Side-chain replacements in a nanobody directed at an LprI family protein

The starting design is a nanobody of 124 residues that lies against a helical surface of its target, a lysozyme inhibitor LprI family protein from Burkholderiaceae. Structures and binding outcomes alike are computed predictions, not measurements. Numbering runs sequentially along each chain rather than by an antibody scheme.

Target: MRYVLILLLLLSAHVRAETREYSQEYQRCIIKGENIDGKAACVTREIGLQKKRLNAVYGKLSVRLSETDRSFLDKVQHDWLTWRDGNYGFLSEHVAGEYVTTRRTSLDFLLNAVYDRADELEVILTELGD

Starting nanobody: QVKLEESGGGLVQAGGSLRLSCAASERYFSFDAMAWFRQAPGAEREFVAVINWNGKKTYYADSVKGRFTISRDNAKVTVYLQMNNLKREDTAVYFCAVAEIFDYRRRLVVASYWGQGTQVTVSS

The two are predicted to dock like this:
Amino acid sequence: MRYVLILLLLLSAHVRAETREYSQEYQRCIIKGENIDGKAACVTREIGLQKKRLNAVYGKLSVRLSETDRSFLDKVQHDWLTWRDGNYGFLSEHVAGEYVTTRRTSLDFLLNAVYDRADELEVILTELGD
Amino acid sequence: QVKLEESGGGLVQAGGSLRLSCAASERYFSFDAMAWFRQAPGAEREFVAVINWNGKKTYYADSVKGRFTISRDNAKVTVYLQMNNLKREDTAVYFCAVAEIFDYRRRLVVASYWGQGTQVTVSS
């Protein structure tokens, strides 16, 4: 009885690490996808949208910063790119497993990384608006 | 939004060389991988070359490997395609694009923000 209550509480808590809200097109595409290649195309399209969002917020932030702070942000962004591409390469080239699984894991990482970076910069942009 | 403008195309004899340039309108261009594609009359657009954001990784279509070199100058916000030993089969409109996704092992290049293209014509 005690263990059943603990299990039900864990299930009902809806504790998900995922706070990302991808586009409505992505959500519809993933549900409708007929095979792994179709689902990979959904992720690929959403990466494009999230890169567009990231670039837009980066541009707004760059205009608001001093030349010195902008230069520092550019350096940090290059470090982020190096990490992102390195980890993508690791997941896509060196992780053992079926091609289908490895491809989805690496594309999902790339999507999540771009989405999260855009969110991080949006928080900073909002704080500068005070 | 990124705007790309290709230049440097023209008429050249077989065995000759051309250097294409692709100028970008936005300074965060240095955060993107960039690609060249080409389209011959009546054919589908095909991949030519891609370069990563810092210029350290490049990949080429088999048909141009050893003859073409992609490079970039992020300070000038420009990508280049050096084309040597040109052949009639290289006649095409050449397009520059942002490579949104690049996975050479899977031969996947997803490109966007296409330029208007520049004509390359290789004569005998």

The binder's CDR1 and CDR2 cover the target surface around Tyr58, His78 and Leu81, while CDR3 reaches from target Thr44 and Ile47 across to Tyr88 and Tyr99. Replacements always refer to the binder. Each variant is built on, and compared with, the best design so far, called the baseline.

The first variant is p.Arg27Lys + p.Tyr28His + p.Ile101Lys. In CDR1, Arg27 bonds to target Ser62 and Asp74 and Tyr28 rests against target Asn55; in CDR3, Ile101 meets target Thr44 and Ile47. Against the baseline, the variant likely loses on binding by a wide margin. It cannot be placed reliably on the target, so its contacts are unknown. A charge on the largely nonpolar patch beside position 101 is one possible cause.

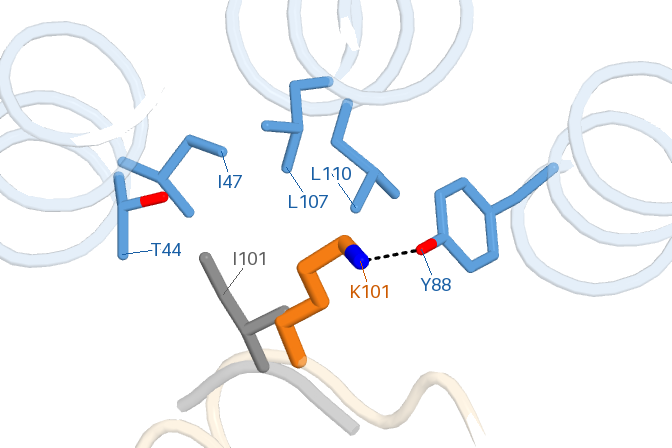
Replacement p.Ile101Lys near target Thr44, Ile47 and Leu107, with the old side chain gray, the new one orange and target residues blue. Throughout, dashed lines are the polar contacts of just the one model drawn; the discussion ignores those that don't recur across predictions.

In p.Phe31Ile + p.Glu100Gln + p.Asp103Arg, the outgoing Phe31 of CDR1 nestles among target Tyr58, Gln77, His78 and Leu81. In CDR3, Glu100 pairs with target Lys51 and Asp103 hydrogen-bonds to target Tyr88. Predicted binding is greatly diminished. Again no dependable model of the complex emerges, and the lost ring cannot be separated from the two changes of charge.

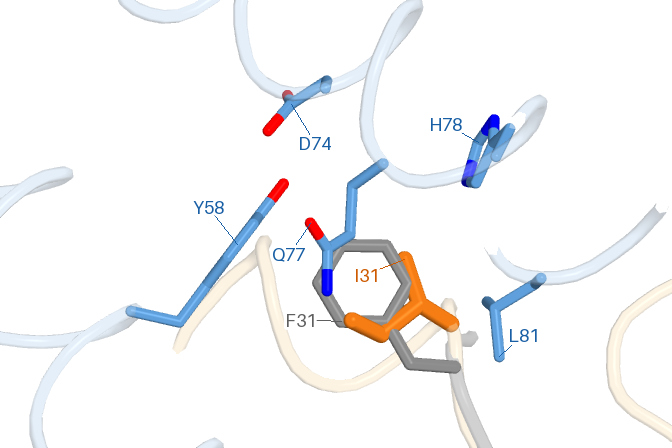
Replacement p.Phe31Ile among target Tyr58, Gln77, His78 and Leu81.

Replacement p.Ser112Asp alters a CDR3 serine that has no lasting contact with the target. With it, the binder is predicted to bind more tightly. Asp112 forms a salt bridge with target Lys52, and binder Asp32 gains a hydrogen bond to target Asn55. An acid placed beside an available lysine probably explains the gain, and this variant becomes the baseline.

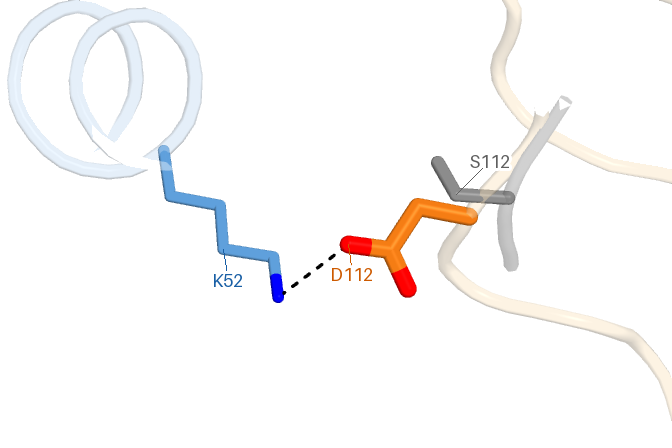
Replacement p.Ser112Asp beside target Lys52.

Replacement p.Glu100Thr removes a glutamate that now forms salt bridges with target Lys51 and Arg84. The prediction is that it does little to binding, and the baseline stands. Thr100 lies against target Ile47 and hydrogen-bonds to Lys51 through its backbone, which seems to compensate for the missing charge.

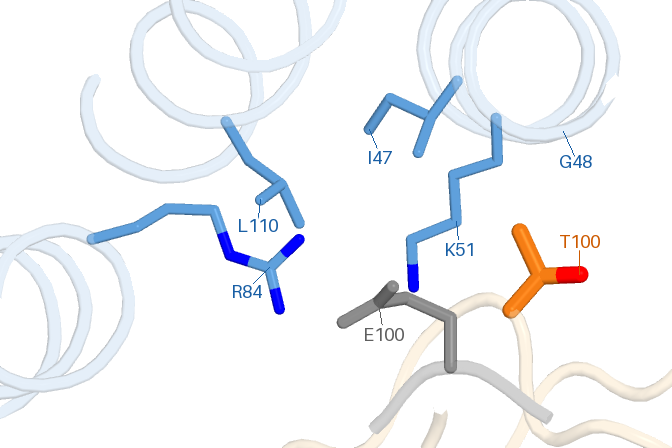
Replacement p.Glu100Thr near target Ile47, Lys51 and Arg84.

In p.Tyr28Thr + p.Glu100Val, the same glutamate is exchanged together with the tyrosine lying over target Asn55 and Gly59. Carrying both, the binder forms a predicted interaction far stronger than that of the baseline, and both are kept. Thr28 fits against target Asn55 and Tyr58, while Val100 covers target Ile47 and Gly48 and makes the backbone bond to Lys51. Valine resembles threonine in shape but lacks its hydroxyl, so it may suit this nonpolar spot better, although Thr28 could equally account for the gain.

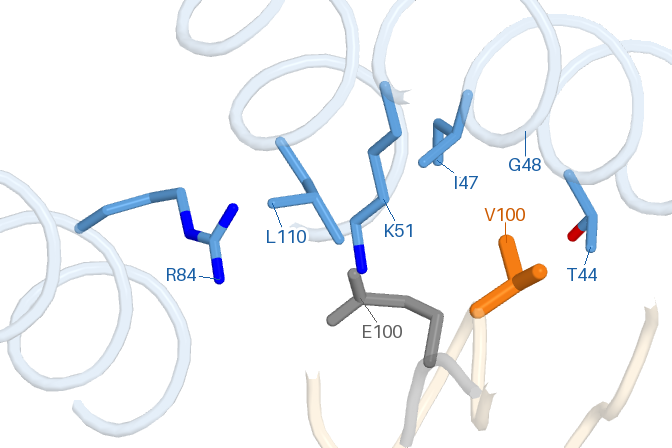
Replacement p.Glu100Val near target Ile47, Gly48, Lys51 and Arg84.

Replacement p.Leu108Gln concerns a CDR3 leucine that only grazes target Arg103. Against the baseline, it likely ties on binding and is set aside. Gln108 hydrogen-bonds to that arginine, but binder Asp103 fits less closely against target Tyr88, and the effects may cancel.

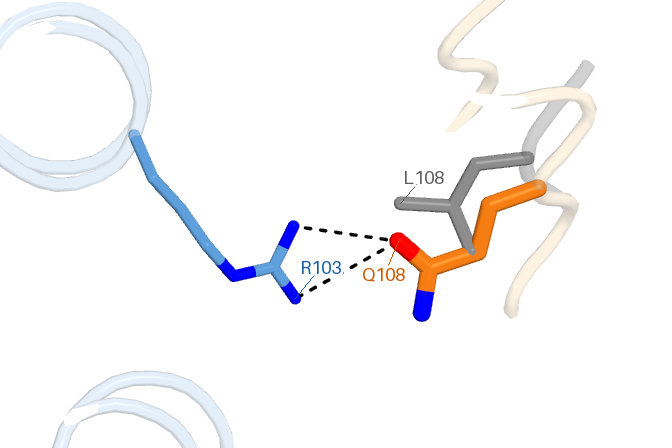
Replacement p.Leu108Gln beside target Arg103.

The variant p.Ile101Met + p.Asp103Gly + p.Tyr113Trp alters three CDR3 residues. Ile101 now touches target Leu107, Asp103 bonds to target Tyr88, and Tyr113 lies along target Lys52 and bonds to the backbone of Gly48. Computed binding is sharply diminished. The binder shifts, with Met101 reaching target Asp85, Tyr88 and Leu110, Gly103 scarcely meeting the target, and Trp113 lying against target Lys52 and Asn55. A longer side chain and a flexible glycine may together unseat the loop.

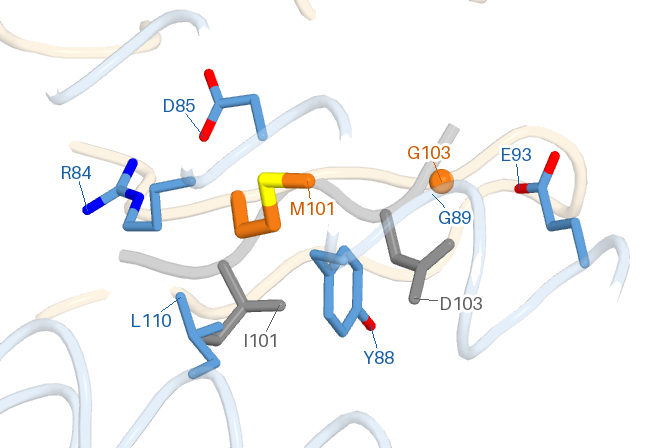
Replacements p.Ile101Met + p.Asp103Gly near target Asp85, Tyr88, Glu93 and Leu110, with the old binder laid onto the new pose.

Replacement p.Phe31Leu changes only the ring held among target Tyr58, Gln77, His78 and Leu81. With it, the binder is predicted to bind much less tightly. Leu31 keeps the other neighbours but loses target His78. Hydrophobicity alone thus seems insufficient here, and the site probably needs the broad, flat face of an aromatic ring.

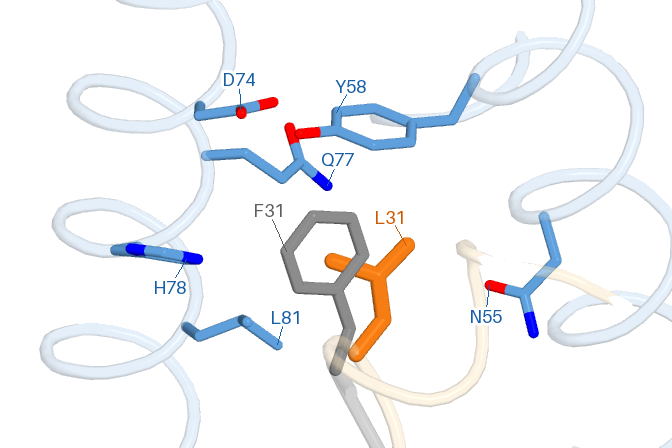
Replacement p.Phe31Leu among target Tyr58, Gln77, His78 and Leu81.

In p.Asp32Glu + p.Ile101Val + p.Arg106Tyr, the outgoing Asp32 of CDR1 bonds to target Asn55, and Ile101 touches target Leu107. Arg106 of CDR3 rests on target Tyr99 and bonds to Thr102 and the backbone of Ser92. The predicted effect is enhanced binding, and all three enter the baseline. The longer Glu32 bridges to target Lys51 while retaining Asn55, and Val101 settles on target Thr44 and Ile47. Tyr106 fits among target Ser92, Tyr99, Thr102 and Arg103, with hydrogen bonds to the target backbone. A neutral ring plausibly suits the vicinity of an arginine better than another positive charge, but the contributions are not separated.

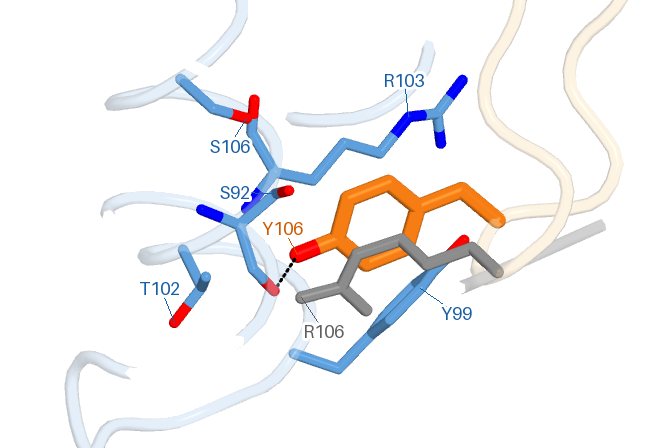
Replacement p.Arg106Tyr among target Ser92, Tyr99, Thr102 and Arg103.

Replacement p.Arg27Asn removes an arginine that bonds to target Ser62 and forms a salt bridge with Asp74, though it sits near the like-charged target Arg70. Carrying it, the binder forms a weaker predicted interaction than the baseline. Asn27 makes no persistent contact, so the arginine's bonds apparently outweigh any repulsion.

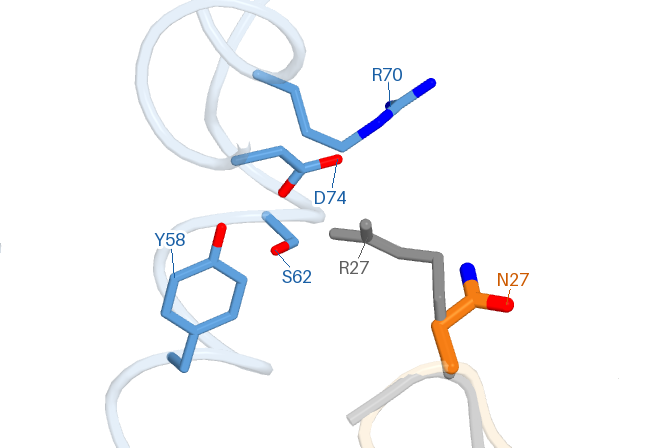
Replacement p.Arg27Asn near target Ser62, Arg70 and Asp74.

The variant p.Asp112Lys + p.Tyr113Trp changes two residues that engage target Lys52, by a salt bridge and by packing respectively. Against the baseline, it likely ties on binding and is not retained. Lys112 merely brushes target Arg45, while Trp113 spreads over target Lys51 and Lys52. The larger ring may offset the lost bridge, or the bridge may matter less in this background.

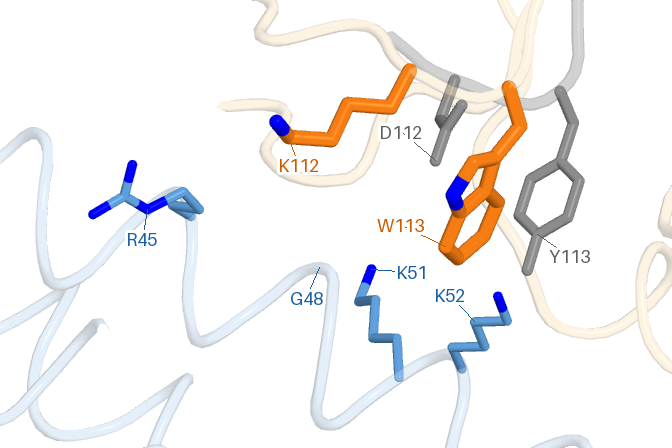
Replacements p.Asp112Lys + p.Tyr113Trp near target Arg45, Lys51 and Lys52.

In p.Lys57Gln + p.Tyr113Ala, a CDR2 lysine at the fringe of target Glu93 is replaced along with the tyrosine against target Lys52. Predicted binding is roughly preserved, leaving the baseline unchanged. Neither new residue holds a contact, though binder Tyr104 gains a hydrogen bond to target Glu93. Both replaced side chains appear dispensable.

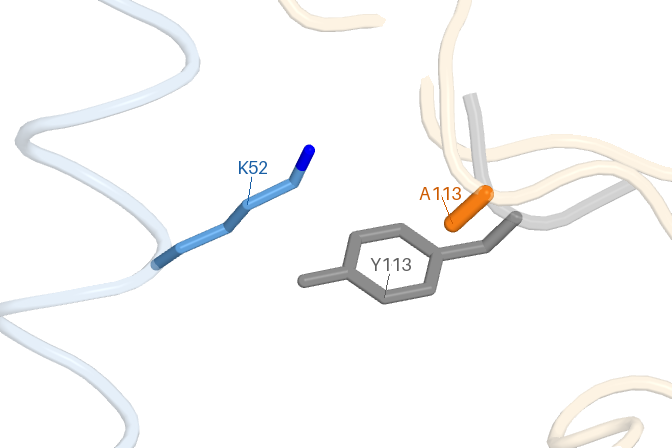
Replacement p.Tyr113Ala beside target Lys52.

The variant p.Phe31Met + p.Val101Glu + p.Tyr106Trp exchanges the ring beside target His78, the valine on target Thr44 and Ile47, and the tyrosine bonded to the backbone of target Ser92 and Arg103. With these replacements, the binder is expected to bind far less tightly. Met31 retains only target Tyr58 and Leu81, and Glu101 leaves its patch to pair with target Arg103. Trp106 meets target Glu98, Tyr99 and Thr102 but lacks the backbone bonds. Any of these losses could contribute.

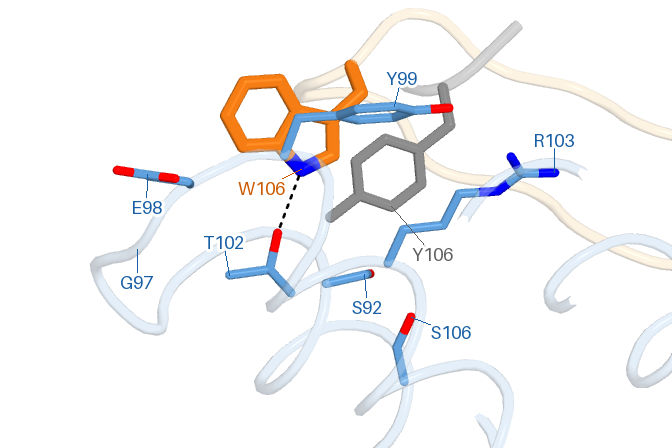
Replacement p.Tyr106Trp near target Ser92, Glu98, Tyr99, Thr102 and Arg103.

In p.Ala33Pro + p.Arg105Lys + p.Leu108Gln, Ala33 of CDR1 has no regular partner and Leu108 is marginal, whereas Arg105 of CDR3 lies against target Ser92 and Glu93 and bonds to the Ser92 backbone. The prediction is for little change in binding, and the baseline remains. Pro33 skims target Lys51 and Gln108 again bonds to target Arg103. Lys105 preserves the backbone bond and the Glu93 contact, suggesting that either basic residue serves.

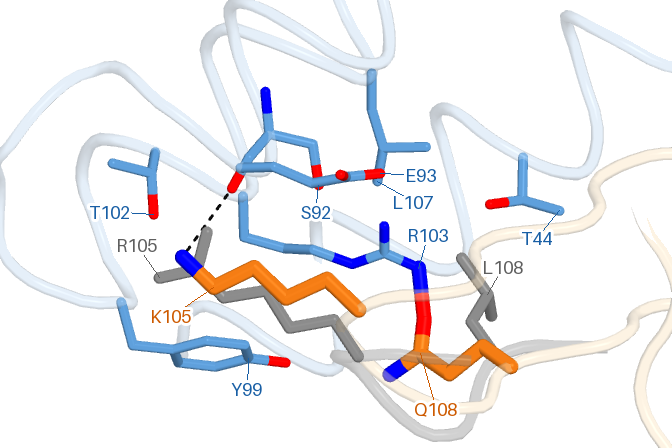
Replacements p.Arg105Lys + p.Leu108Gln near target Ser92, Glu93 and Arg103.

Replacement p.Lys57Arg alters the lysine that only just reaches target Glu93. Carrying it, the binder forms a predicted interaction that about matches the baseline's, and it is not adopted. Arg57 makes a salt bridge with Glu93, but binder Trp53 loses its hydrogen bond to target Asp85, perhaps an even exchange.

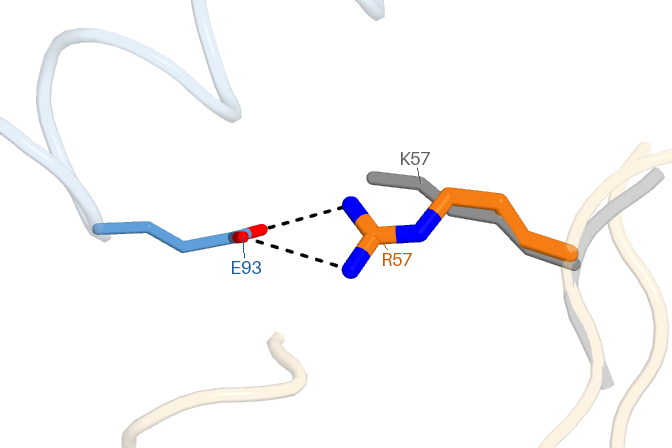
Replacement p.Lys57Arg beside target Glu93.

The variant p.Phe31Leu + p.Val101Ile + p.Tyr113Asn replaces the ring beside target His78, the valine on target Thr44 and Ile47, and the tyrosine along target Lys52. Against the baseline, it likely loses on binding. Leu31 touches only target Tyr58 and Leu81, Ile101 trades target Ile47 for Leu107, and Asn113 hardly reaches target Lys52. Given the earlier result for leucine alone, position 31 is the main suspect.

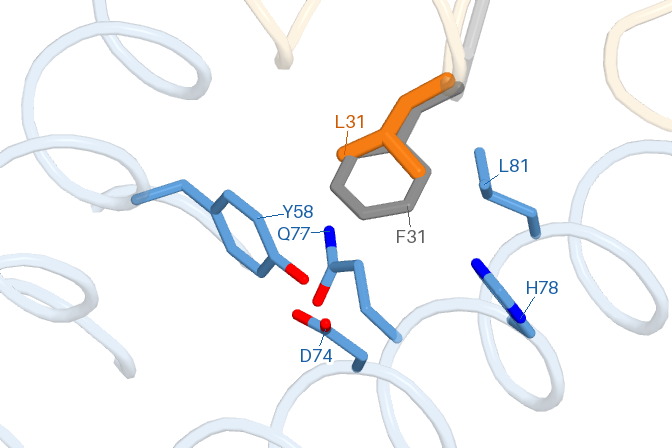
Replacement p.Phe31Leu near target Tyr58, Gln77, His78 and Leu81.

The best design overall is therefore p.Tyr28Thr + p.Asp32Glu + p.Glu100Val + p.Ile101Val + p.Arg106Tyr + p.Ser112Asp. Its interface is modelled with confidence, and its predicted binding is far better than that of the starting design.

Final nanobody: QVKLEESGGGLVQAGGSLRLSCAASERTFSFEAMAWFRQAPGAEREFVAVINWNGKKTYYADSVKGRFTISRDNAKVTVYLQMNNLKREDTAVYFCAVAVVFDYRYRLVVADYWGQGTQVTVSS

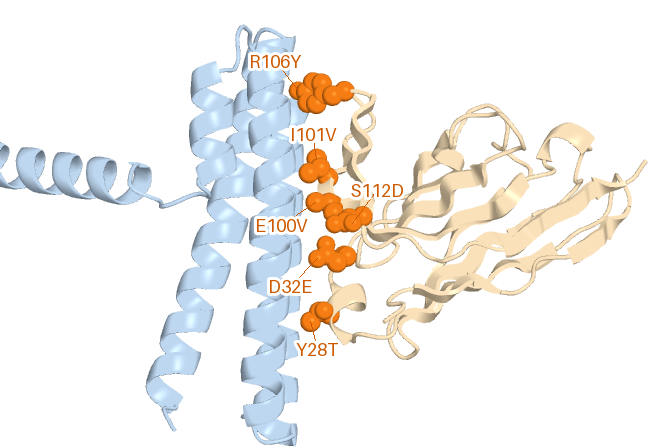
The whole final complex, with the target pale blue, the binder pale orange and side chains that differ from the start as orange spheres.

The predictions most clearly favor phenylalanine at binder position 31, against target Tyr58, Gln77, His78 and Leu81, and arginine at 27, reaching target Ser62 and Asp74. An acid at 112, facing target Lys52, helps on its own, although its loss is later tolerated alongside Trp113. On the evidence of combined replacements, they also favor compact branched side chains at 28, 100 and 101, nonpolar where they meet target Ile47, with glutamate at 32 for target Lys51 and tyrosine at 106 for the backbone of target Ser92 and Arg103. Binder Trp53, Asp103 and a basic residue at 105 complete the modelled interface, while positions 57, 108 and 113 look permissive. The predictions argue against a nonaromatic residue at 31 or a short, neutral one at 27 and, less certainly, against a charged or long side chain at 101 or the removal of Asp103.